A tyrosine on one helix of the target, a 3-hydroxyacyl-[acyl-carrier-protein] dehydratase from a Gammaproteobacteria bacterium, formed the landmark of this site, lying against the first helix of a 70-residue minibinder. All structures and effects here were computed, with each outcome decided by a model's interface score rather than an assay.

Target: MHPTPELVLPHQGPMRMISQVLTHNSEHIHCNACIRADNPLLVGACLPAYVGIELLAQASGLLLGARRQDTDTPGPGAIVQIKSFRLQEADIPVGTTLHVRAYFEAGNTEAALFTGEVLLNDQQILEGSLMIALLEENGA

Starting binder: SEEYIEKLLELKEPYYEEIQDKVNELKANGKIEEAKKYLKKNLAGMIIMAPTPKGKIRTDEIRALKKGLQ

The predicted pose of the binder on its target:
């Protein structure tokens, strides 16, 4: 049950945290993220809960990219401004699968406001609001 | 909450440094197209935190790397 090909995650280095896009539409995306042993942001054998900020940002960026329609792969990154968030401290072991949900709130195809959450075993460990702007090819 | 953003950026610093080192290595070996592909691949879907001090520095460094490959 994978979404359309334009949301298949692009090839990228080990900083890619999203494993699969489970569902999405123009206003919402739901992903999972399996914590791999080669995850670059591990501290010991665990992912700190605040790395959930990165997960939320990556999921939001995927949704923003999908809303741009017929472009090949997303651009080379995003400028992220975190507006607010609430976090439950936790150390998340390797092998854990997290769920990430992001919701489009406002904006256009180049920059948008999102809200979202990260779930561990159906418990919300992070919720937040953030602004995502995709970087253009010419470095703007 | 800004403390956690800065912690995230600090945790990511070694990987930003690896990207810069690899791009510069490829440039030094005359592999400009390979350097462009590497940079694009390793930044795709990756979040750059521009509004904070560390984010601005990292953004400026990435822009400089891209400009140096033109």
């Amino acid at each position: 049950m994978h979404p359309t090909p334009e949301l298949v995650l692009p090839h990228q280095g080990p900083m890619r945290m999203i494993s699969q896009v489970l569902t999405h539409n123009s206003e919402h995306i739901h992903c999972n993220a399996c914590i791999r042993a080669d995850n670059p942001l591990l501290v010991g054998a665990c992912l700190p809960a605040y790395v959930g900020i990165e997960l939320l940002a990556q999921a939001s960026g995927l949704l923003l990219g999908a809303r741009r329609q017929d472009t090949d792969t997303p651009g080379p990154g995003a400028i992220v401004q975190i507006k607010s968030f609430r976090l439950q401290e936790a150390d998340i072991p390797v092998g854990t699968t997290l769920h990430v949900r992001a919701y489009f709130e406002a904006g256009n195809t180049e920059a948008a406001l999102f809200t979202g959450e990260v779930l561990l075993n159906d418990q919300q460990i992070l919720e937040g609001s953030l602004m995502i702007a995709l970087l253009e090819e010419n470095g703007a | 909450s800004e403390e956690y953003i800065e912690k995230l950026l600090e945790l990511k610093e070694p990987y930003y440094e690896e990207i810069q080192d690899k791009v510069n290595e490829l440039k030094a070996n005359g592999k400009i197209e390979e350097a462009k592909k590497y940079l694009k691949k390793n930044l795709a879907g990756m979040i750059i935190m521009a509004p904070t001090p560390k984010g601005k520095i990292r953004t400026d460094e990435i822009r400089a790397l891209k400009k140096g490959l033109q």

That tyrosine was Tyr50. Nearby, the target offered the acidic Glu54 and a strand running from Gly77 to Ile82, which met a binder loop. Every substitution was made in the binder, and each variant was compared with its parent, the best design up to that point.

## Variant 1: I48E, P51I

Ile48 had a backbone hydrogen bond with the target's Val80, while Pro51 had no steady contact. Computed binding went up, and this variant became the parent. The pose shifted: Glu48 paired its backbone with the target's Gly77 and Ile79, and Ile51 lay across Ile79 through Ile82. The loop probably fitted the strand better, though neither substitution was tested alone.

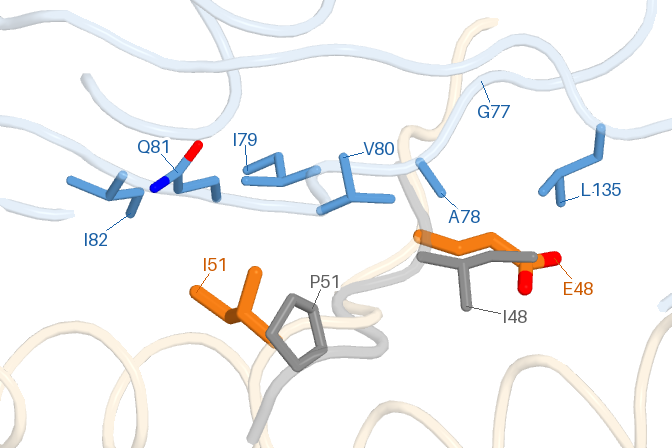
I48E and P51I beside target Gly77 to Ile82 and Leu135, with old side chains gray, new ones orange and target residues blue. The close-ups each come from a single predicted structure, whose polar contacts are dashed; the text goes by what most predictions agree on, which may be fewer bonds.

## Variant 2: Y4I, K12L, I51L

Tyr4 touched the target's Tyr50, Phe85 and Leu87 and hydrogen-bonded to Glu89. Lys12 formed a salt bridge with Glu54, and Ile51 rested on the strand. The variant ranked far lower and was dropped. The model could not place it reliably, leaving no contacts to interpret, although two polar partners for target glutamates had been removed.

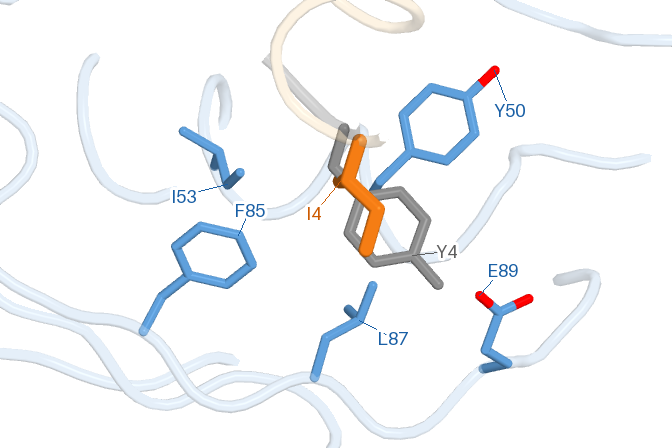
Y4I near target Tyr50, Phe85, Leu87 and Glu89.

## Variant 3: I51D

Ile51 covered the target's Ile79 through Ile82. Its replacement was inferior by the score, so the parent stayed. Asp51 hydrogen-bonded to Gln81 but reached none of the hydrophobic neighbours. One polar bond apparently could not repay the lost nonpolar packing.

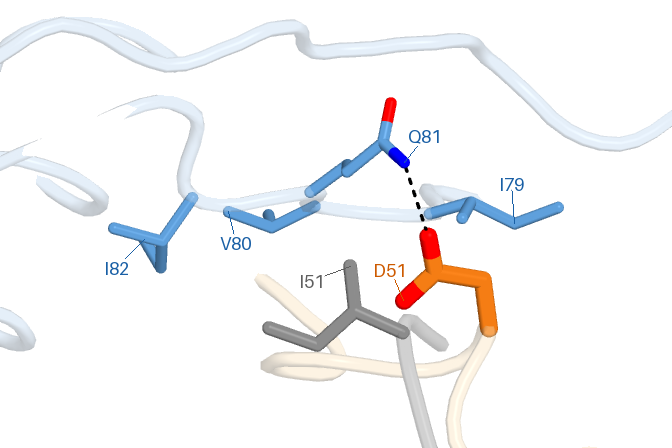
I51D against target Ile79 to Ile82.

## Variant 4: I47T

Ile47 touched the target's Ala57, Gln58 and Gly77 through Ile79, with a backbone hydrogen bond to Glu54. The substitution was predicted to improve binding and was carried forward. Thr47 touched fewer residues but added another hydrogen bond to Glu54. Threonine likely suited this mixed spot by offering a hydroxyl to the acid and a methyl to Ala57 and Ile79.

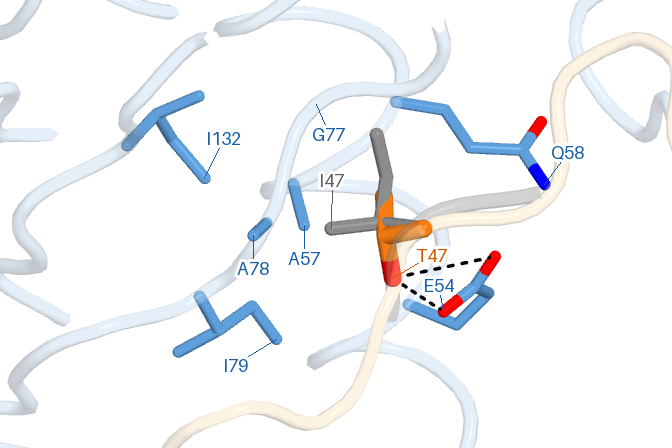
I47T among target Glu54, Ala57, Gln58 and Ile79.

## Variant 5: T47V, E48D

Thr47 bonded to the target's Glu54, while Glu48 lay on Pro76 and Ala78 and paired with the strand. Computed binding fell sharply, and both substitutions were discarded. Val47, threonine's shape without the hydroxyl, made no hydrogen bond to Glu54. The shorter Asp48 kept its backbone pairing but lost Pro76. Either loss could have contributed.

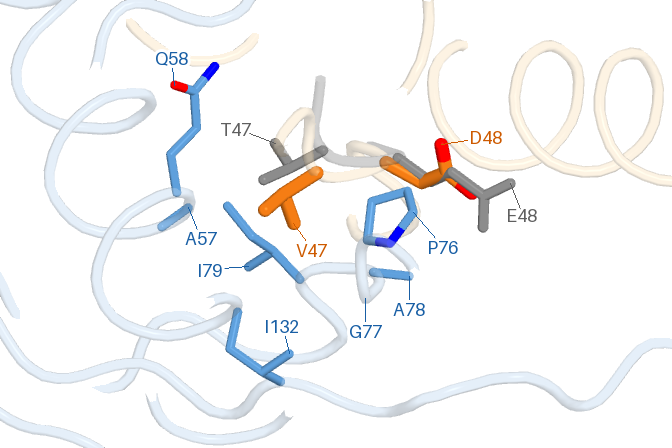
T47V and E48D near target Ala57, Gln58 and Pro76 to Ile79.

## Variant 6: Y4F, Y15F, E48D

Tyr4 hydrogen-bonded to the target's Glu89, Tyr15 touched Met15 and Pro40, and Glu48 reached Pro76 and Ala78. This combination ranked lower and was not kept. Phe4 lost the Glu89 bond, Phe15 added contact with Pro14, and Asp48 traded Pro76 for Leu135. Having appeared in successive setbacks, aspartate was a suspect, but it was never isolated.

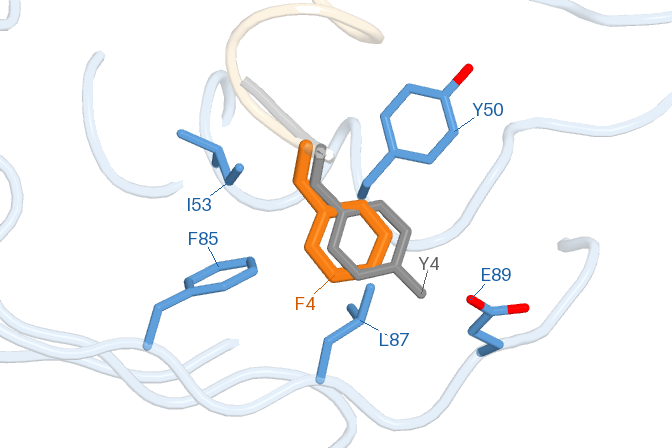
Y4F beside target Tyr50, Phe85, Leu87 and Glu89.

## Variant 7: K41Y, A50L

Lys41 only grazed the target's Gln12 and Gly13, and Ala50 offered just a backbone bond to Ile79. The pair was superior by the score and became the parent. Tyr41 settled on the target's Gly13 and Pro14, while Leu50 kept the backbone bond and reached Ala78, Val80 and Leu135. Both plausibly helped by covering unused nonpolar surface.

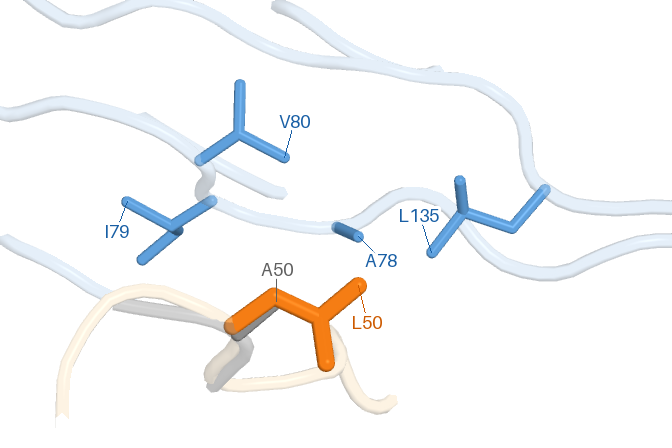
A50L against target Ala78, Ile79, Val80 and Leu135.

## Variant 8: L11A, I51L

Leu11 rested on the target's Leu41, Pro48 and Tyr50, and Ile51 on the strand. These substitutions were predicted to impair binding severely and were rejected. Ala11 scarcely reached Leu41 and Tyr50, whereas Leu51 kept isoleucine's partners. Lost packing at position 11 was the visible explanation, but I51L had now featured in both this steep drop and variant 2.

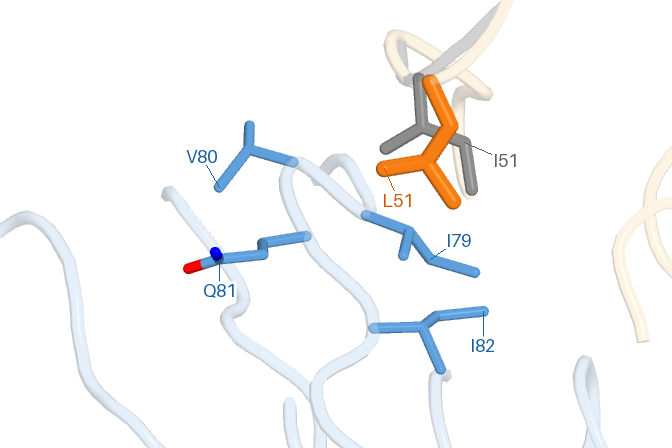
I51L along target Ile79 to Ile82.

## Variant 9: E48Q, L50I

Glu48 touched the target's Pro76 and Ala78, and Leu50 touched Ala78, Val80 and Leu135. Computed binding was essentially unchanged, and the parent was retained. Both new residues preserved their backbone bonds, with Gln48 picking up Leu135 as Ile50 let it go. The negative charge at position 48 thus seemed dispensable.

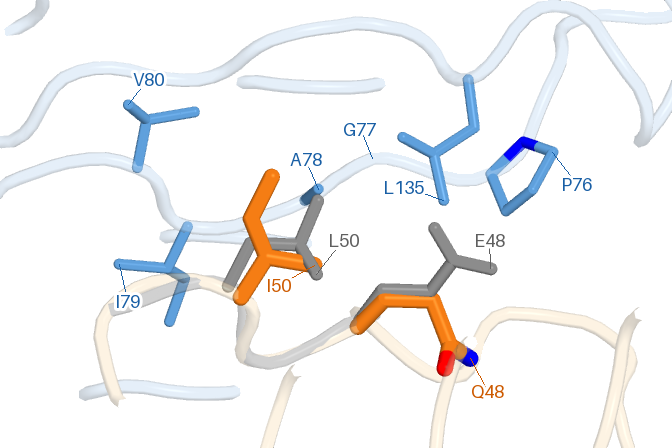
E48Q and L50I beside target Pro76 to Val80 and Leu135.

## Variant 10: K7R, E48R, L50V

Lys7 lay on the target's Tyr50, while Glu48 and Leu50 lined the strand. The variant ranked higher and took over as parent. Arg7 stayed on Tyr50 and added a salt bridge to Glu89. Arg48 spanned the target's Pro76, Ala78 and Leu135 and formed a salt bridge with Glu137, while Val50 held Ala78 and Val80. Long, positive side chains reaching nearby acids probably explained the gain, though their shares were unresolved.

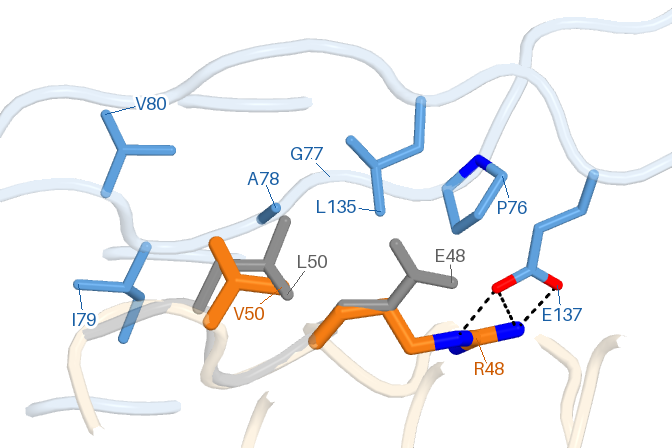
E48R and L50V near target Pro76 to Val80, Leu135 and Glu137.

## Variant 11: L8I

Leu8 nestled among the target's Tyr50, Val51, Ile53 and Glu54. The isomer ranked about level, leaving the parent in place. Ile8 lost contact with Glu54 but kept the other partners, suggesting that hydrophobic bulk mattered more than exact branching.

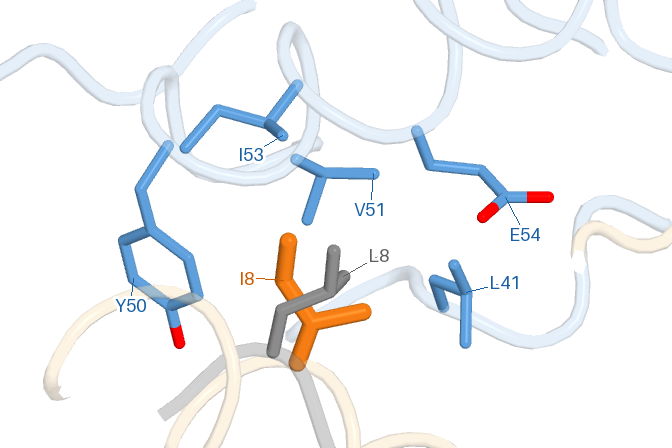
L8I among target Tyr50, Val51, Ile53 and Glu54.

## Variant 12: L8E, V50Q

Leu8 occupied that same patch, and Val50 touched the target's Ala78 and Val80. Computed binding went down, and the variant was set aside. Glu8 lost Val51 and Ile53 and placed its negative charge near the target's Glu54, while Gln50 exchanged Val80 for Leu135. Charge repulsion and poorer hydrophobic packing were both likely costs.

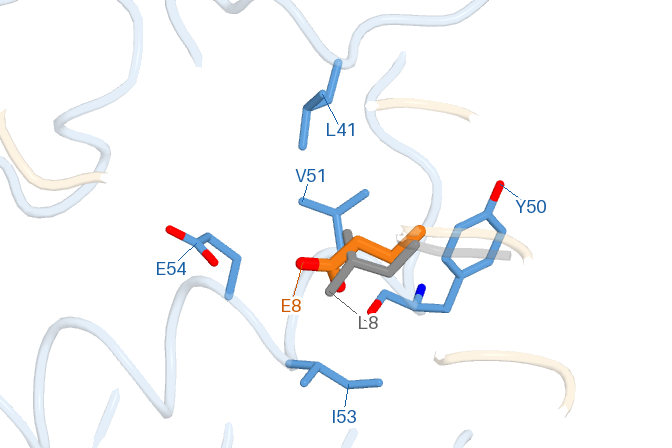
L8E near target Tyr50, Val51, Ile53 and Glu54.

## Variant 13: S1M

Ser1, at the binder's amino terminus, just brushed the target's Phe85. The variant was far inferior by the score and went no further. Met1 gained contact with Ile82, Ser84 and Phe85, but the binder's Arg7 lost its salt bridge, Ile5 left target Ile53, and Leu8 left Glu54. The larger residue may have disturbed the seating of the first helix.

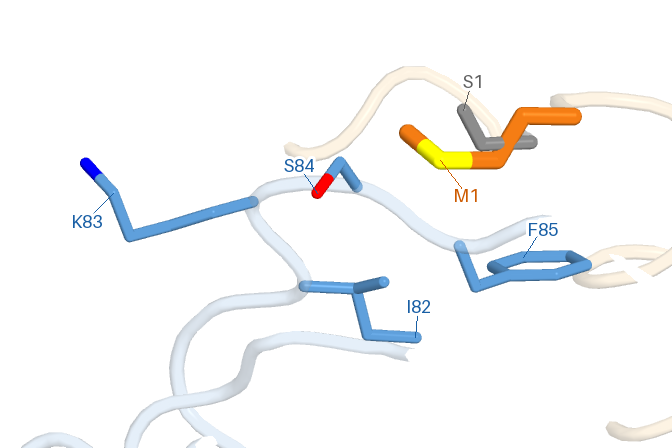
S1M beside target Ile82 to Phe85.

## Variant 14: Y4F, M46L

Tyr4 touched the target's Tyr50 and Leu87 and bonded to Glu89, while Met46 touched the target's Met15. The score showed no real difference, so the parent stood. Both replacements kept the packing, although Phe4 lacked the hydrogen bond. The hydroxyl appeared optional here, perhaps because Arg7 now also served Glu89.

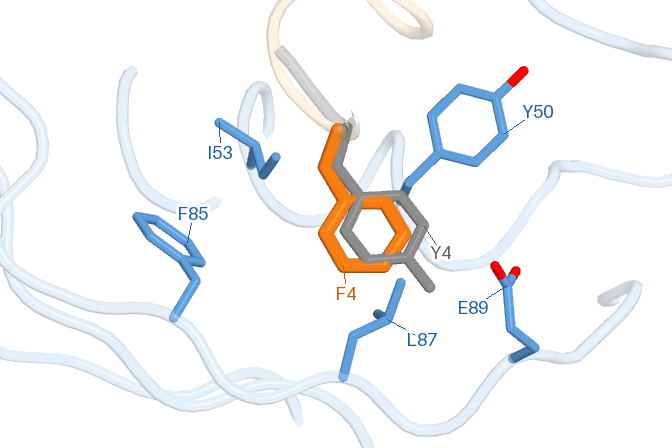
Y4F among target Tyr50, Ile53, Leu87 and Glu89.

## Variant 15: L8H, Y41N

Leu8 sat by the target's Tyr50, Val51 and Ile53, and Tyr41 covered Gln12 through Pro14. Computed binding dropped steeply, and neither substitution was kept. His8 retained leucine's partners and hydrogen-bonded to Glu54, but Asn41 made only glancing contacts. Burying a polar ring, losing the aromatic cover on the target loop, or both, could have been responsible.

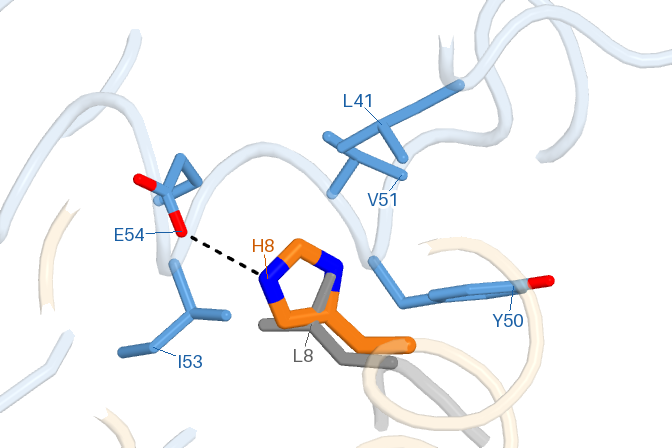
L8H among target Tyr50, Val51, Ile53 and Glu54.

## Variant 16: K67V, Q70H

Neither Lys67 nor Gln70, near the binder's carboxyl terminus, touched the target consistently. The variant ranked much lower and was discarded. His70 reached the target's Leu135, Val67 stayed out of contact, and packing shifted modestly elsewhere. The contacts did not explain so large a loss.

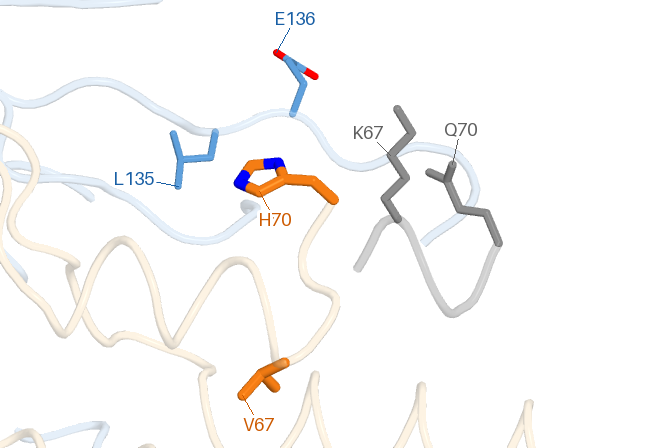
Q70H and K67V near target Leu135 and Glu136, with the old binder laid onto the new pose.

## The resulting design

Variant 10 was the overall best, ranking far above the start with a confidently predicted interface. It carried K7R, K41Y, I47T, I48R, A50V and P51I.

Final binder: SEEYIERLLELKEPYYEEIQDKVNELKANGKIEEAKKYLKYNLAGMTRMVITPKGKIRTDEIRALKKGLQ

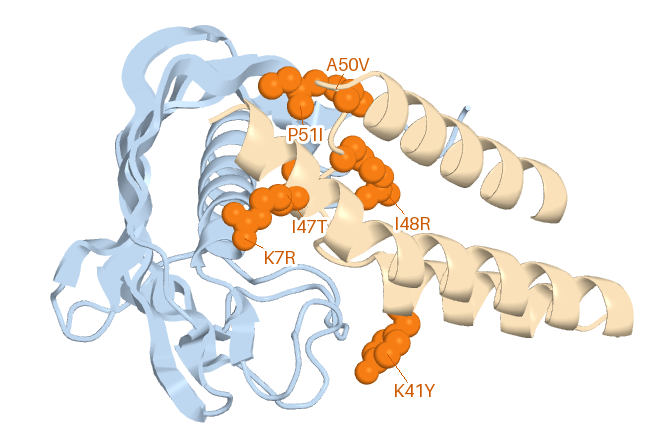
The whole final complex, with the target pale blue, the binder pale orange and side chains that differ from the start as orange spheres.

Around the target's Tyr50, the predictions favored an aromatic ring at binder position 4, leucine or isoleucine at 8, and leucine at 11. They favored positive partners for the target's acids: Arg7 for Glu89, the retained Lys12 for Glu54, and Arg48 for Glu137. Along the target strand, the preferred binder loop paired its backbone with Gly77 and Ile79, with threonine at 47 bonding to Glu54, an aliphatic residue at 50, and isoleucine at 51. Tyrosine at 41 covered the target's Gly13 and Pro14. Several of these preferences rested on combined substitutions.

The clearest things to avoid, by these predictions, were aspartate at 51 and methionine at 1. Disfavored only in combination were polar residues at 8, smaller residues at 11 or 41, valine at 47, aspartate at 48, leucine at 51, and the paired changes at 67 and 70.